# Mutating a nanobody against a fission yeast metalloprotease

The surface covered by this nanobody was a patch of strands and adjoining loops, mixing acidic residues, histidines and hydrophobic side chains. It belonged to the ubiquitin and WLM domain-containing metalloprotease SPCC1442.07c of Schizosaccharomyces pombe, of which the sequence here may be one domain.

Target: GSIYTFNELVVLDYPHKDRALRYLERLRDDTGIKKIMDSHRWTVPLLSEMDPAEHTRHDSKTLGLNHNQGAHIELRLRTDRYDGFRDYKTVKSTLIHQLTHNVHGEHDSSFWELFRQLTKEADAADLL

Starting nanobody: EVQLVESGGGLVQAGGSLRLSCVASGITISNAYMAWYRQPPGNERDWVATISRTKTYYADSVKGRFTVSRDNAKNTLYLQMNSLEPEDTATYYCWDIQRYIWGQGTLVTVSS

Computed backbone of the complex, before any changes:
């Protein structure tokens, strides 16, 4: 298997945590995500679930966090601590946003150019 | 009540060593995914190290100088910090990733 992947997937100790784990696994195994990880040679040691009660949703930064240029990425998978889960396409887009922070710390034009490029690469890879 | 309590911080000269402890109560942290983070004065929190069941991971800035370990019998996470530099000055926090619980922090000051 590719070393350009997410090494550890860690979910919160809330009800339906098996669903949350499958959500992270779906993202790790997503053809588009795998393509951009391989193309850019990214390895993320830890992908984990952000607590739904932390950081109110205002933009994609509050839906995810990137610590230390990809050492640890957090994603908000849920709307609550029980059975509310966010739309897959929204969370996948958030992950691409966080991966863009591996290269660009600020939301300048270079950030958005790379984000758009990565989104196009991932979308193109989703073809059967 | 569930708590993580860090200790072992203090003032140390550059080149020195400290061992930080994070004692868990109300939960068992054996085999838990745990991390150390630090917050330099006036800056955001930075990842330092993570310990999983079988592996440890380190930020490039501390690799080779810091070692994370766990004593399951004492329900305690450790961070051994060697060859300290002024840039290591920060409040150090331990974090139980799955329970989303942070400790209150312990201050480390490294003087030149």
């Amino acid at each position: 298997g590719s070393i350009y992947t997410f090494n550890e997937l860690v979910v919160l100790d809330y009800p339906h945590k098996d669903r949350a784990l499958r959500y992270l696994e779906r993202l790790r195994d997503d053809t588009g995500i795998k393509k951009i990880m391989d193309s850019h040679r990214w390895t993320v040691p830890l992908l984990s679930e952000m607590d739904p009660a932390e950081h109110t949703r205002h933009d994609s930064k509050t839906l995810g966090l990137n610590h230390n240029q990809g050492a640890h990425i957090e994603l908000r998978l849920r709307t609550d601590r029980y059975d509310g889960f966010r739309d897959y396409k929204t969370v996948k887009s958030t992950l691409i946003h966080q991966l863009t922070h591996n290269v660009h710390g600020e939301h300048d034009s270079s950030f958005w150019e790379l984000f758009r490029q990565l989104t196009k690469e991932a979308d193109a890879a989703d073809l059967l | 009540e569930v708590q993580l309590v860090e200790s072992g911080g203090g003032l140390v000269q550059a080149g020195g060593s400290l061992r930080l402890s994070c004692v868990a109560s109300g939960i068992t942290i054996s085999n838990a995914y745990m991390a150390w983070y630090r917050q330099p004065p006036g800056n955001e929190r930075d990842w330092v190290a993570t310990i999983s069941r079988t592996k440890t991971y380190y930020a490039d800035s501390v690799k080779g100088r810091f070692t994370v370990s766990r004593d399951n019998a004492k329900n305690t996470l450790y961070l051994q910090m060697n060859s300290l530099e002024p840039e290591d000055t920060a409040t150090y926090y331990c974090w139980d990733i799955q329970r989303y619980i942070w400790g209150q922090g312990t201050l480390v000051t490294v003087s030149s």

All structures and binding effects were computed with a model, and none was measured. Numbering is sequential along each chain, with no antibody scheme applied. Mutations were always in the binder, and each mutant was compared with the working design, the best one up to that point.

## S to A at position 52, Y to N at position 57

This CDR2 pair was predicted to be harmless, and the working design stayed. Binder Y57 had packed against target E8 and P45 and hydrogen-bonded to E8, whereas asparagine only grazed P45. Position 52 brushed E8 either way. The tyrosine's contacts therefore seemed dispensable in this combination.

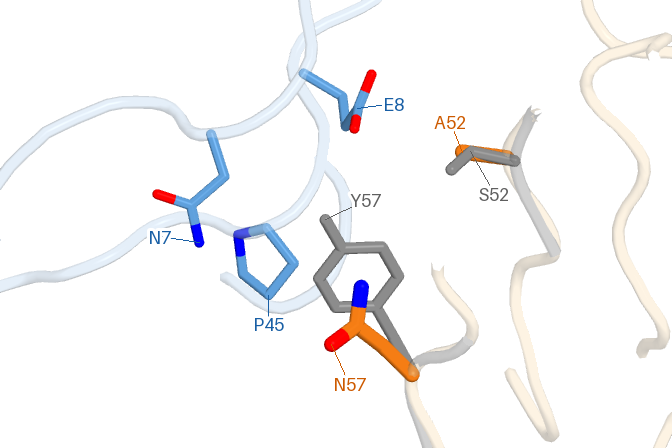
Y to N at position 57 and S to A at position 52 near target N7, E8 and P45, with old side chains gray, new ones orange and target residues blue. Only one of the repeated predictions is pictured each time, with dashes for its possible hydrogen bonds; some don't hold up in repeat predictions, and the text doesn't count them.

## Y to F at position 33, Y to G at position 100

The mutant was a poorer predicted binder and was dropped. In CDR1, Y33 had contacted target E8 and V10. In CDR3, Y100 had rested against target L12, M50, D51 and E54 and hydrogen-bonded to E74. The mutant could not be placed reliably. Losing that whole ring was a plausible cause, though the pairing left this uncertain.

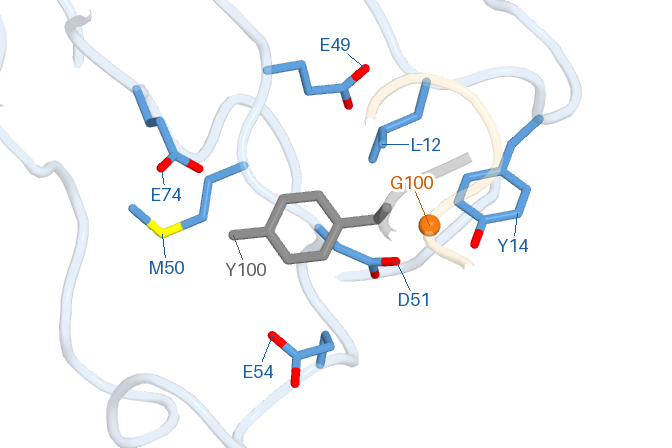
Y to G at position 100, with target L12, M50, D51, E54 and E74.

## N to D at position 31, Y to F at position 57

The prediction hardly moved, so neither mutation was kept. F57 retained the packing on target E8 and P45 but lacked the hydroxyl for the hydrogen bond. Position 31 made no lasting contact. Elsewhere, binder Y37 gained a hydrogen bond to target H67, and binder Q98 lost one to the backbone of target V11.

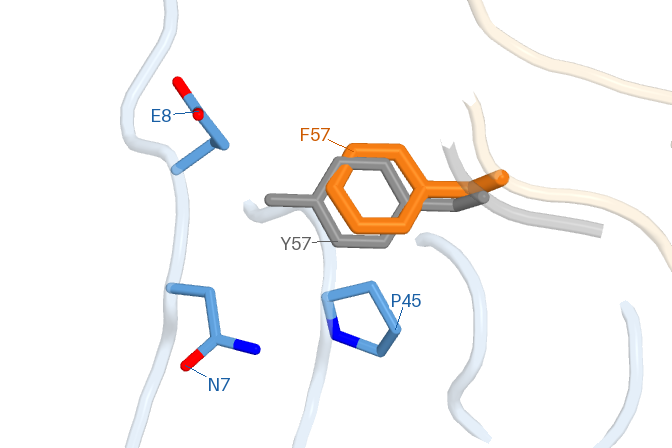
Y to F at position 57, beside target N7, E8 and P45.

## S to G at position 52, K to R at position 55

These came out level in the prediction and were set aside. G52 lost serine's faint touch on target E8, while R55 skimmed target N7 as well as E8. Both positions sat at the rim of the interface, which probably explained the tolerance.

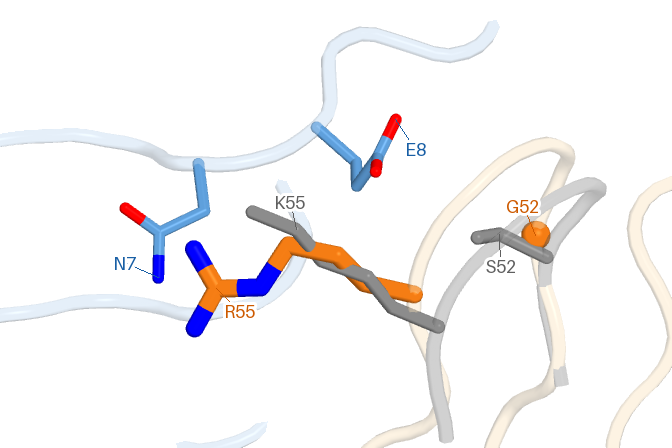
K to R at position 55 and S to G at position 52, near target N7 and E8.

## S to N at position 52, Y to I at position 100

The pair was predicted to be very harmful and was discarded. No trustworthy binding arrangement emerged. Isoleucine is hydrophobic, but it lacks tyrosine's flat ring and the hydroxyl that could reach target E74. Position 100 was the likelier cause, although N52 was never tested alone.

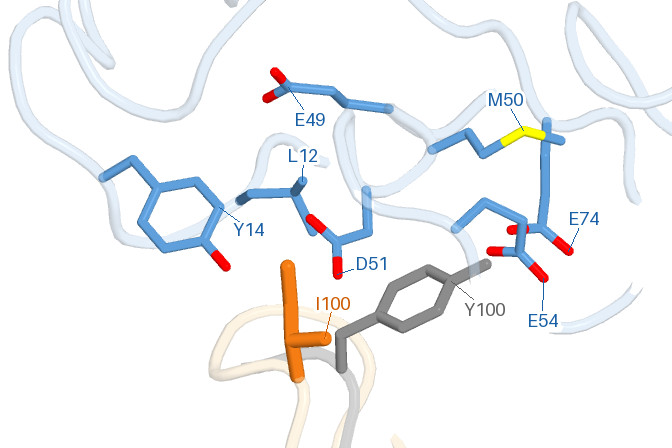
Y to I at position 100, among target L12, M50, D51, E54 and E74.

## T to L at position 56, Q to N at position 98

This mutant came out ahead in the prediction and became the working design. In CDR3, the shorter N98 gave up glutamine's packing on target V10. It kept the hydrogen bond to the target V11 backbone and the backbone-to-backbone bond with target D13. Position 56 had no stable contact before or after. A shorter amide may have fitted the target's backbone more neatly, but the credit could not be divided.

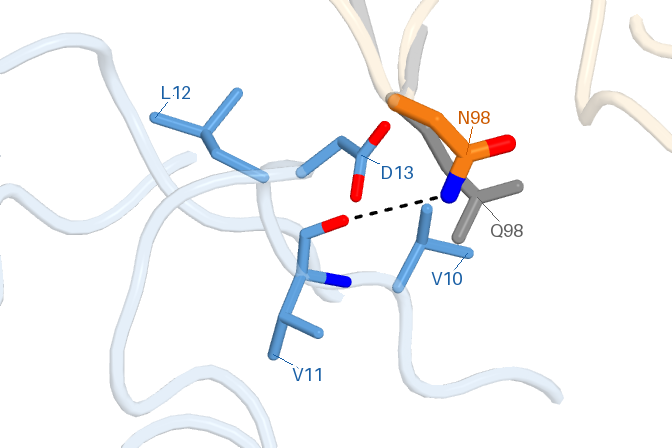
Q to N at position 98, alongside target V10, V11, L12 and D13.

## T to V at position 50

A better predicted binder resulted, and V50 was carried forward. Threonine at this CDR2 position had scarcely reached target L46, whereas valine packed against it. Binder Y100 also gained packing on target E74. Valine has threonine's shape with a methyl replacing the hydroxyl, which likely suited the hydrophobic leucine.

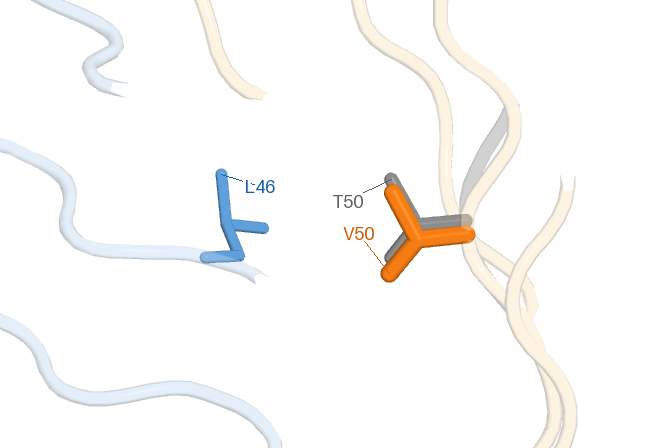
T to V at position 50, next to target L46.

## Y to F at position 33, S to G at position 52

Together these were predicted to be helpful, and both joined the working design. F33 still packed on target E8 and V10 without tyrosine's hydrogen bond to E8, and G52 made no lasting contact. With contacts only lost, the gain had no obvious explanation. It did suggest that glycine at 100 had driven the earlier setback involving F33.

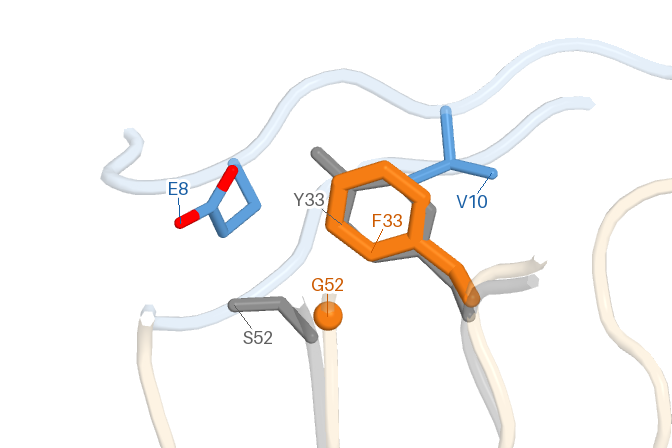
Y to F at position 33 and S to G at position 52, by target E8 and V10.

## Y to R at position 57

Arginine came out behind in the prediction, so Y57 stayed. The tyrosine had been packing on target N7, E8 and P45 and hydrogen-bonding to E8. Despite its positive charge, arginine contacted only P45. Asparagine had shed similar contacts without penalty, so the cost may have come from arginine's length or charge, or from the changed background.

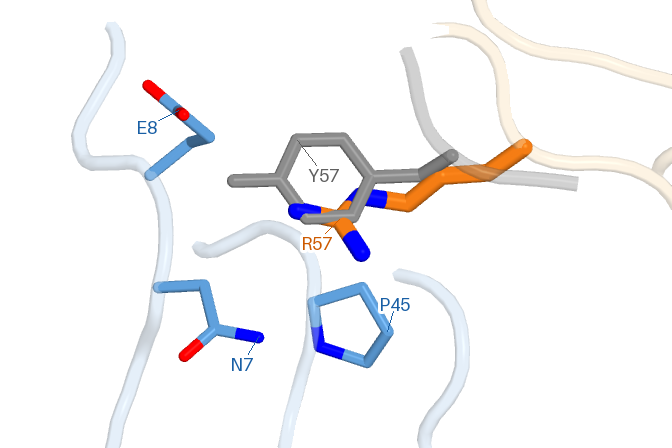
Y to R at position 57, with target N7, E8 and P45.

## K to N at position 55, N to Q at position 98

This combination was a poorer predicted binder and was not kept. Q98 regained packing on target V10 and held the backbone bond to target D13, but missed the hydrogen bond to target V11. Position 55 still only brushed target E8. The result fitted a preference for asparagine at 98, without isolating it.

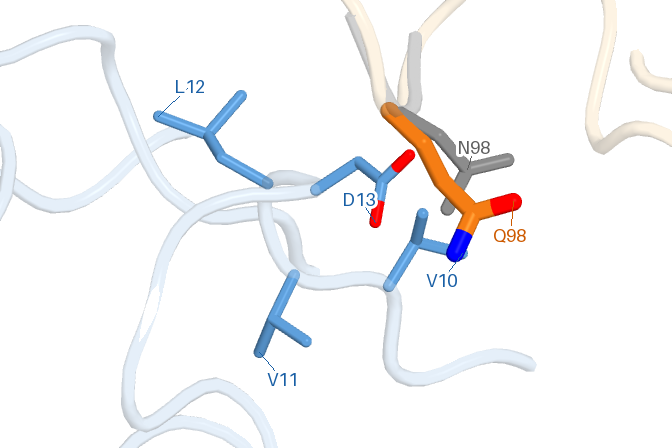
N to Q at position 98, facing target V10, V11, L12 and D13.

## T to S at position 28, R to N at position 53

The prediction put this mutant ahead, making it the new working design. Neither position, in CDR1 and CDR2 respectively, held a consistent target contact before or after. The contacts did not explain the gain.

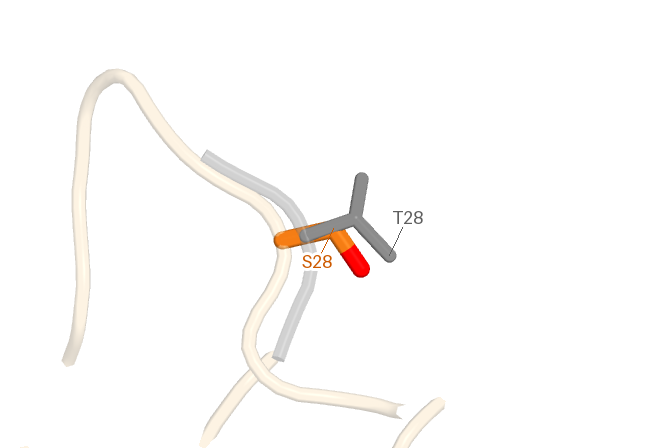
T to S at position 28, with no target residue close enough to draw.

## N to G at position 31, T to K at position 54

Predicted binding was about the same, and the working design was retained. Neither the old nor the new residues engaged the target steadily, consistent with the neutral result.

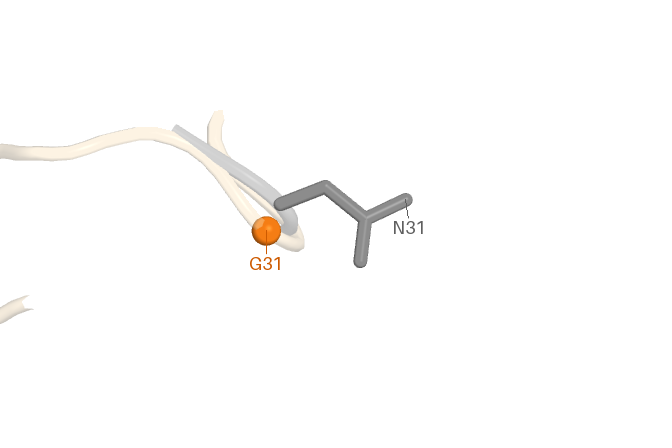
N to G at position 31, with no target residue near enough to show.

## F to Y at position 33, Y to P at position 100

The mutant fell far behind in the prediction and was dropped. Its placement on the target was uncertain. Proline removed the aromatic ring and hydroxyl at 100 and would also constrain the CDR3 backbone. Since Y33 had been compatible with a defined interface earlier, proline was the stronger suspect.

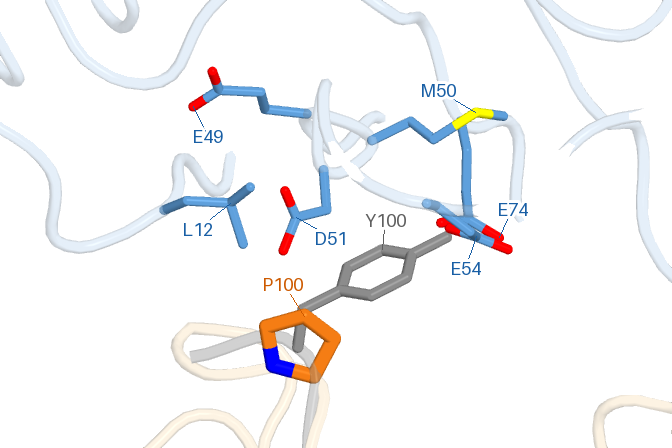
Y to P at position 100, with target L12, M50, D51, E54 and E74.

## N to K at position 98

Lysine gave a much poorer predicted binder, so N98 remained. K98 packed on target V10 and preserved the backbone bond to target D13, but lost the hydrogen bond to the target V11 backbone. The long, charged side chain apparently could not replace a compact amide here.

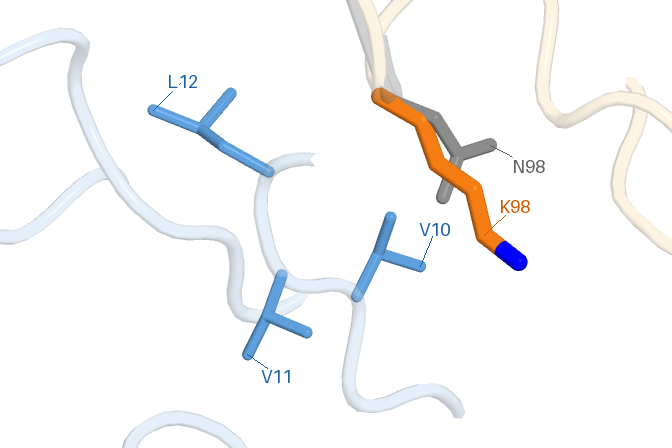
N to K at position 98, beside target V10, V11 and L12.

## S to K at position 30

This mutation was predicted to be harmless but was not adopted. Neither serine nor lysine at this CDR1 position made a lasting target contact, so the added charge probably had little to act on.

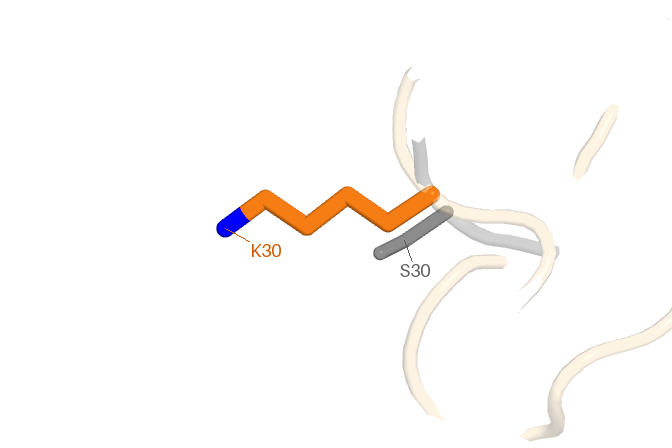
S to K at position 30, with no target residue within drawing range.

## F to V at position 33, N to K at position 98

The pair was predicted to be harmful and was discarded. V33 touched target V10 but no longer E8, and K98 again lacked the bond to target V11. Binder N53 and T54 formed new hydrogen bonds to target E8, which may have made the drop milder than with lysine alone.

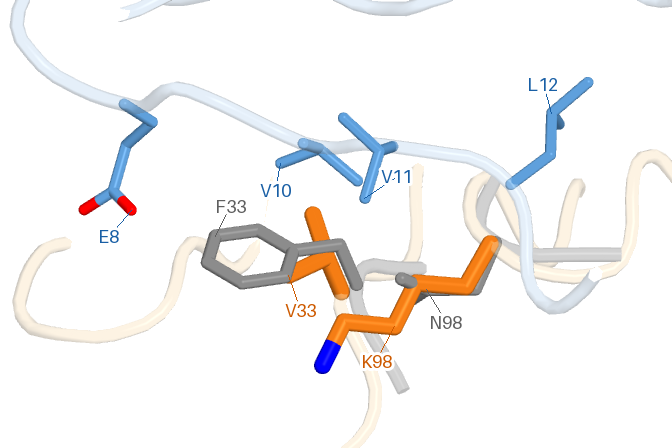
N to K at position 98 and F to V at position 33, near target E8, V10, V11 and L12.

## The final design

The best design was the one that had added S28 and N53, on top of F33, V50, G52, L56 and N98. It was a far better predicted binder than the start, with a confidently modelled interface.

Final nanobody: EVQLVESGGGLVQAGGSLRLSCVASGISISNAFMAWYRQPPGNERDWVAVIGNTKLYYADSVKGRFTVSRDNAKNTLYLQMNSLEPEDTATYYCWDINRYIWGQGTLVTVSS

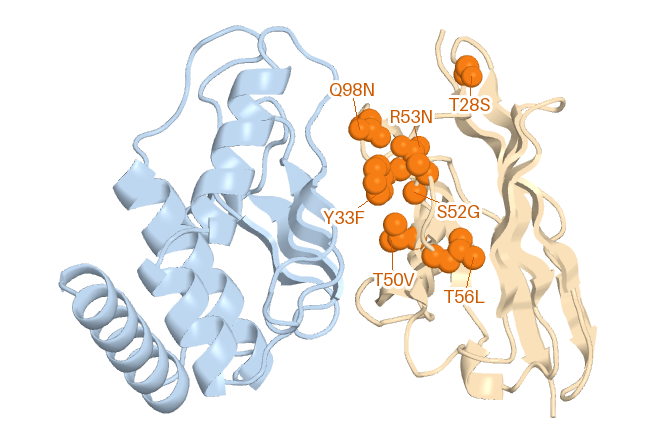
The final complex, with the target pale blue, the binder pale orange and side chains that differ from the start as orange spheres.

## What the predictions favored

The predictions favored tyrosine at binder position 100, spanning target L12, M50, D51, E54 and E74. Every mutant replacing it fell behind, though each carried a second mutation. They also favored a short amide at 98 for the target V11 backbone and a small hydrophobic side chain at 50 for target L46. The best design had aromatic rings at 33 and 57 around target E8, but neither hydroxyl appeared essential.

Binder Y37, W47 and W95 covered target H67, N68, A71, H72 and E74, and binder I97 packed on target V10. None was varied, so their preferences remained unknown.

The substitutions to avoid, on these predictions, were glycine, isoleucine or proline at 100, lysine at 98 and arginine at 57. The last two suggested that nearby acidic target residues were not reason enough to add a positive charge.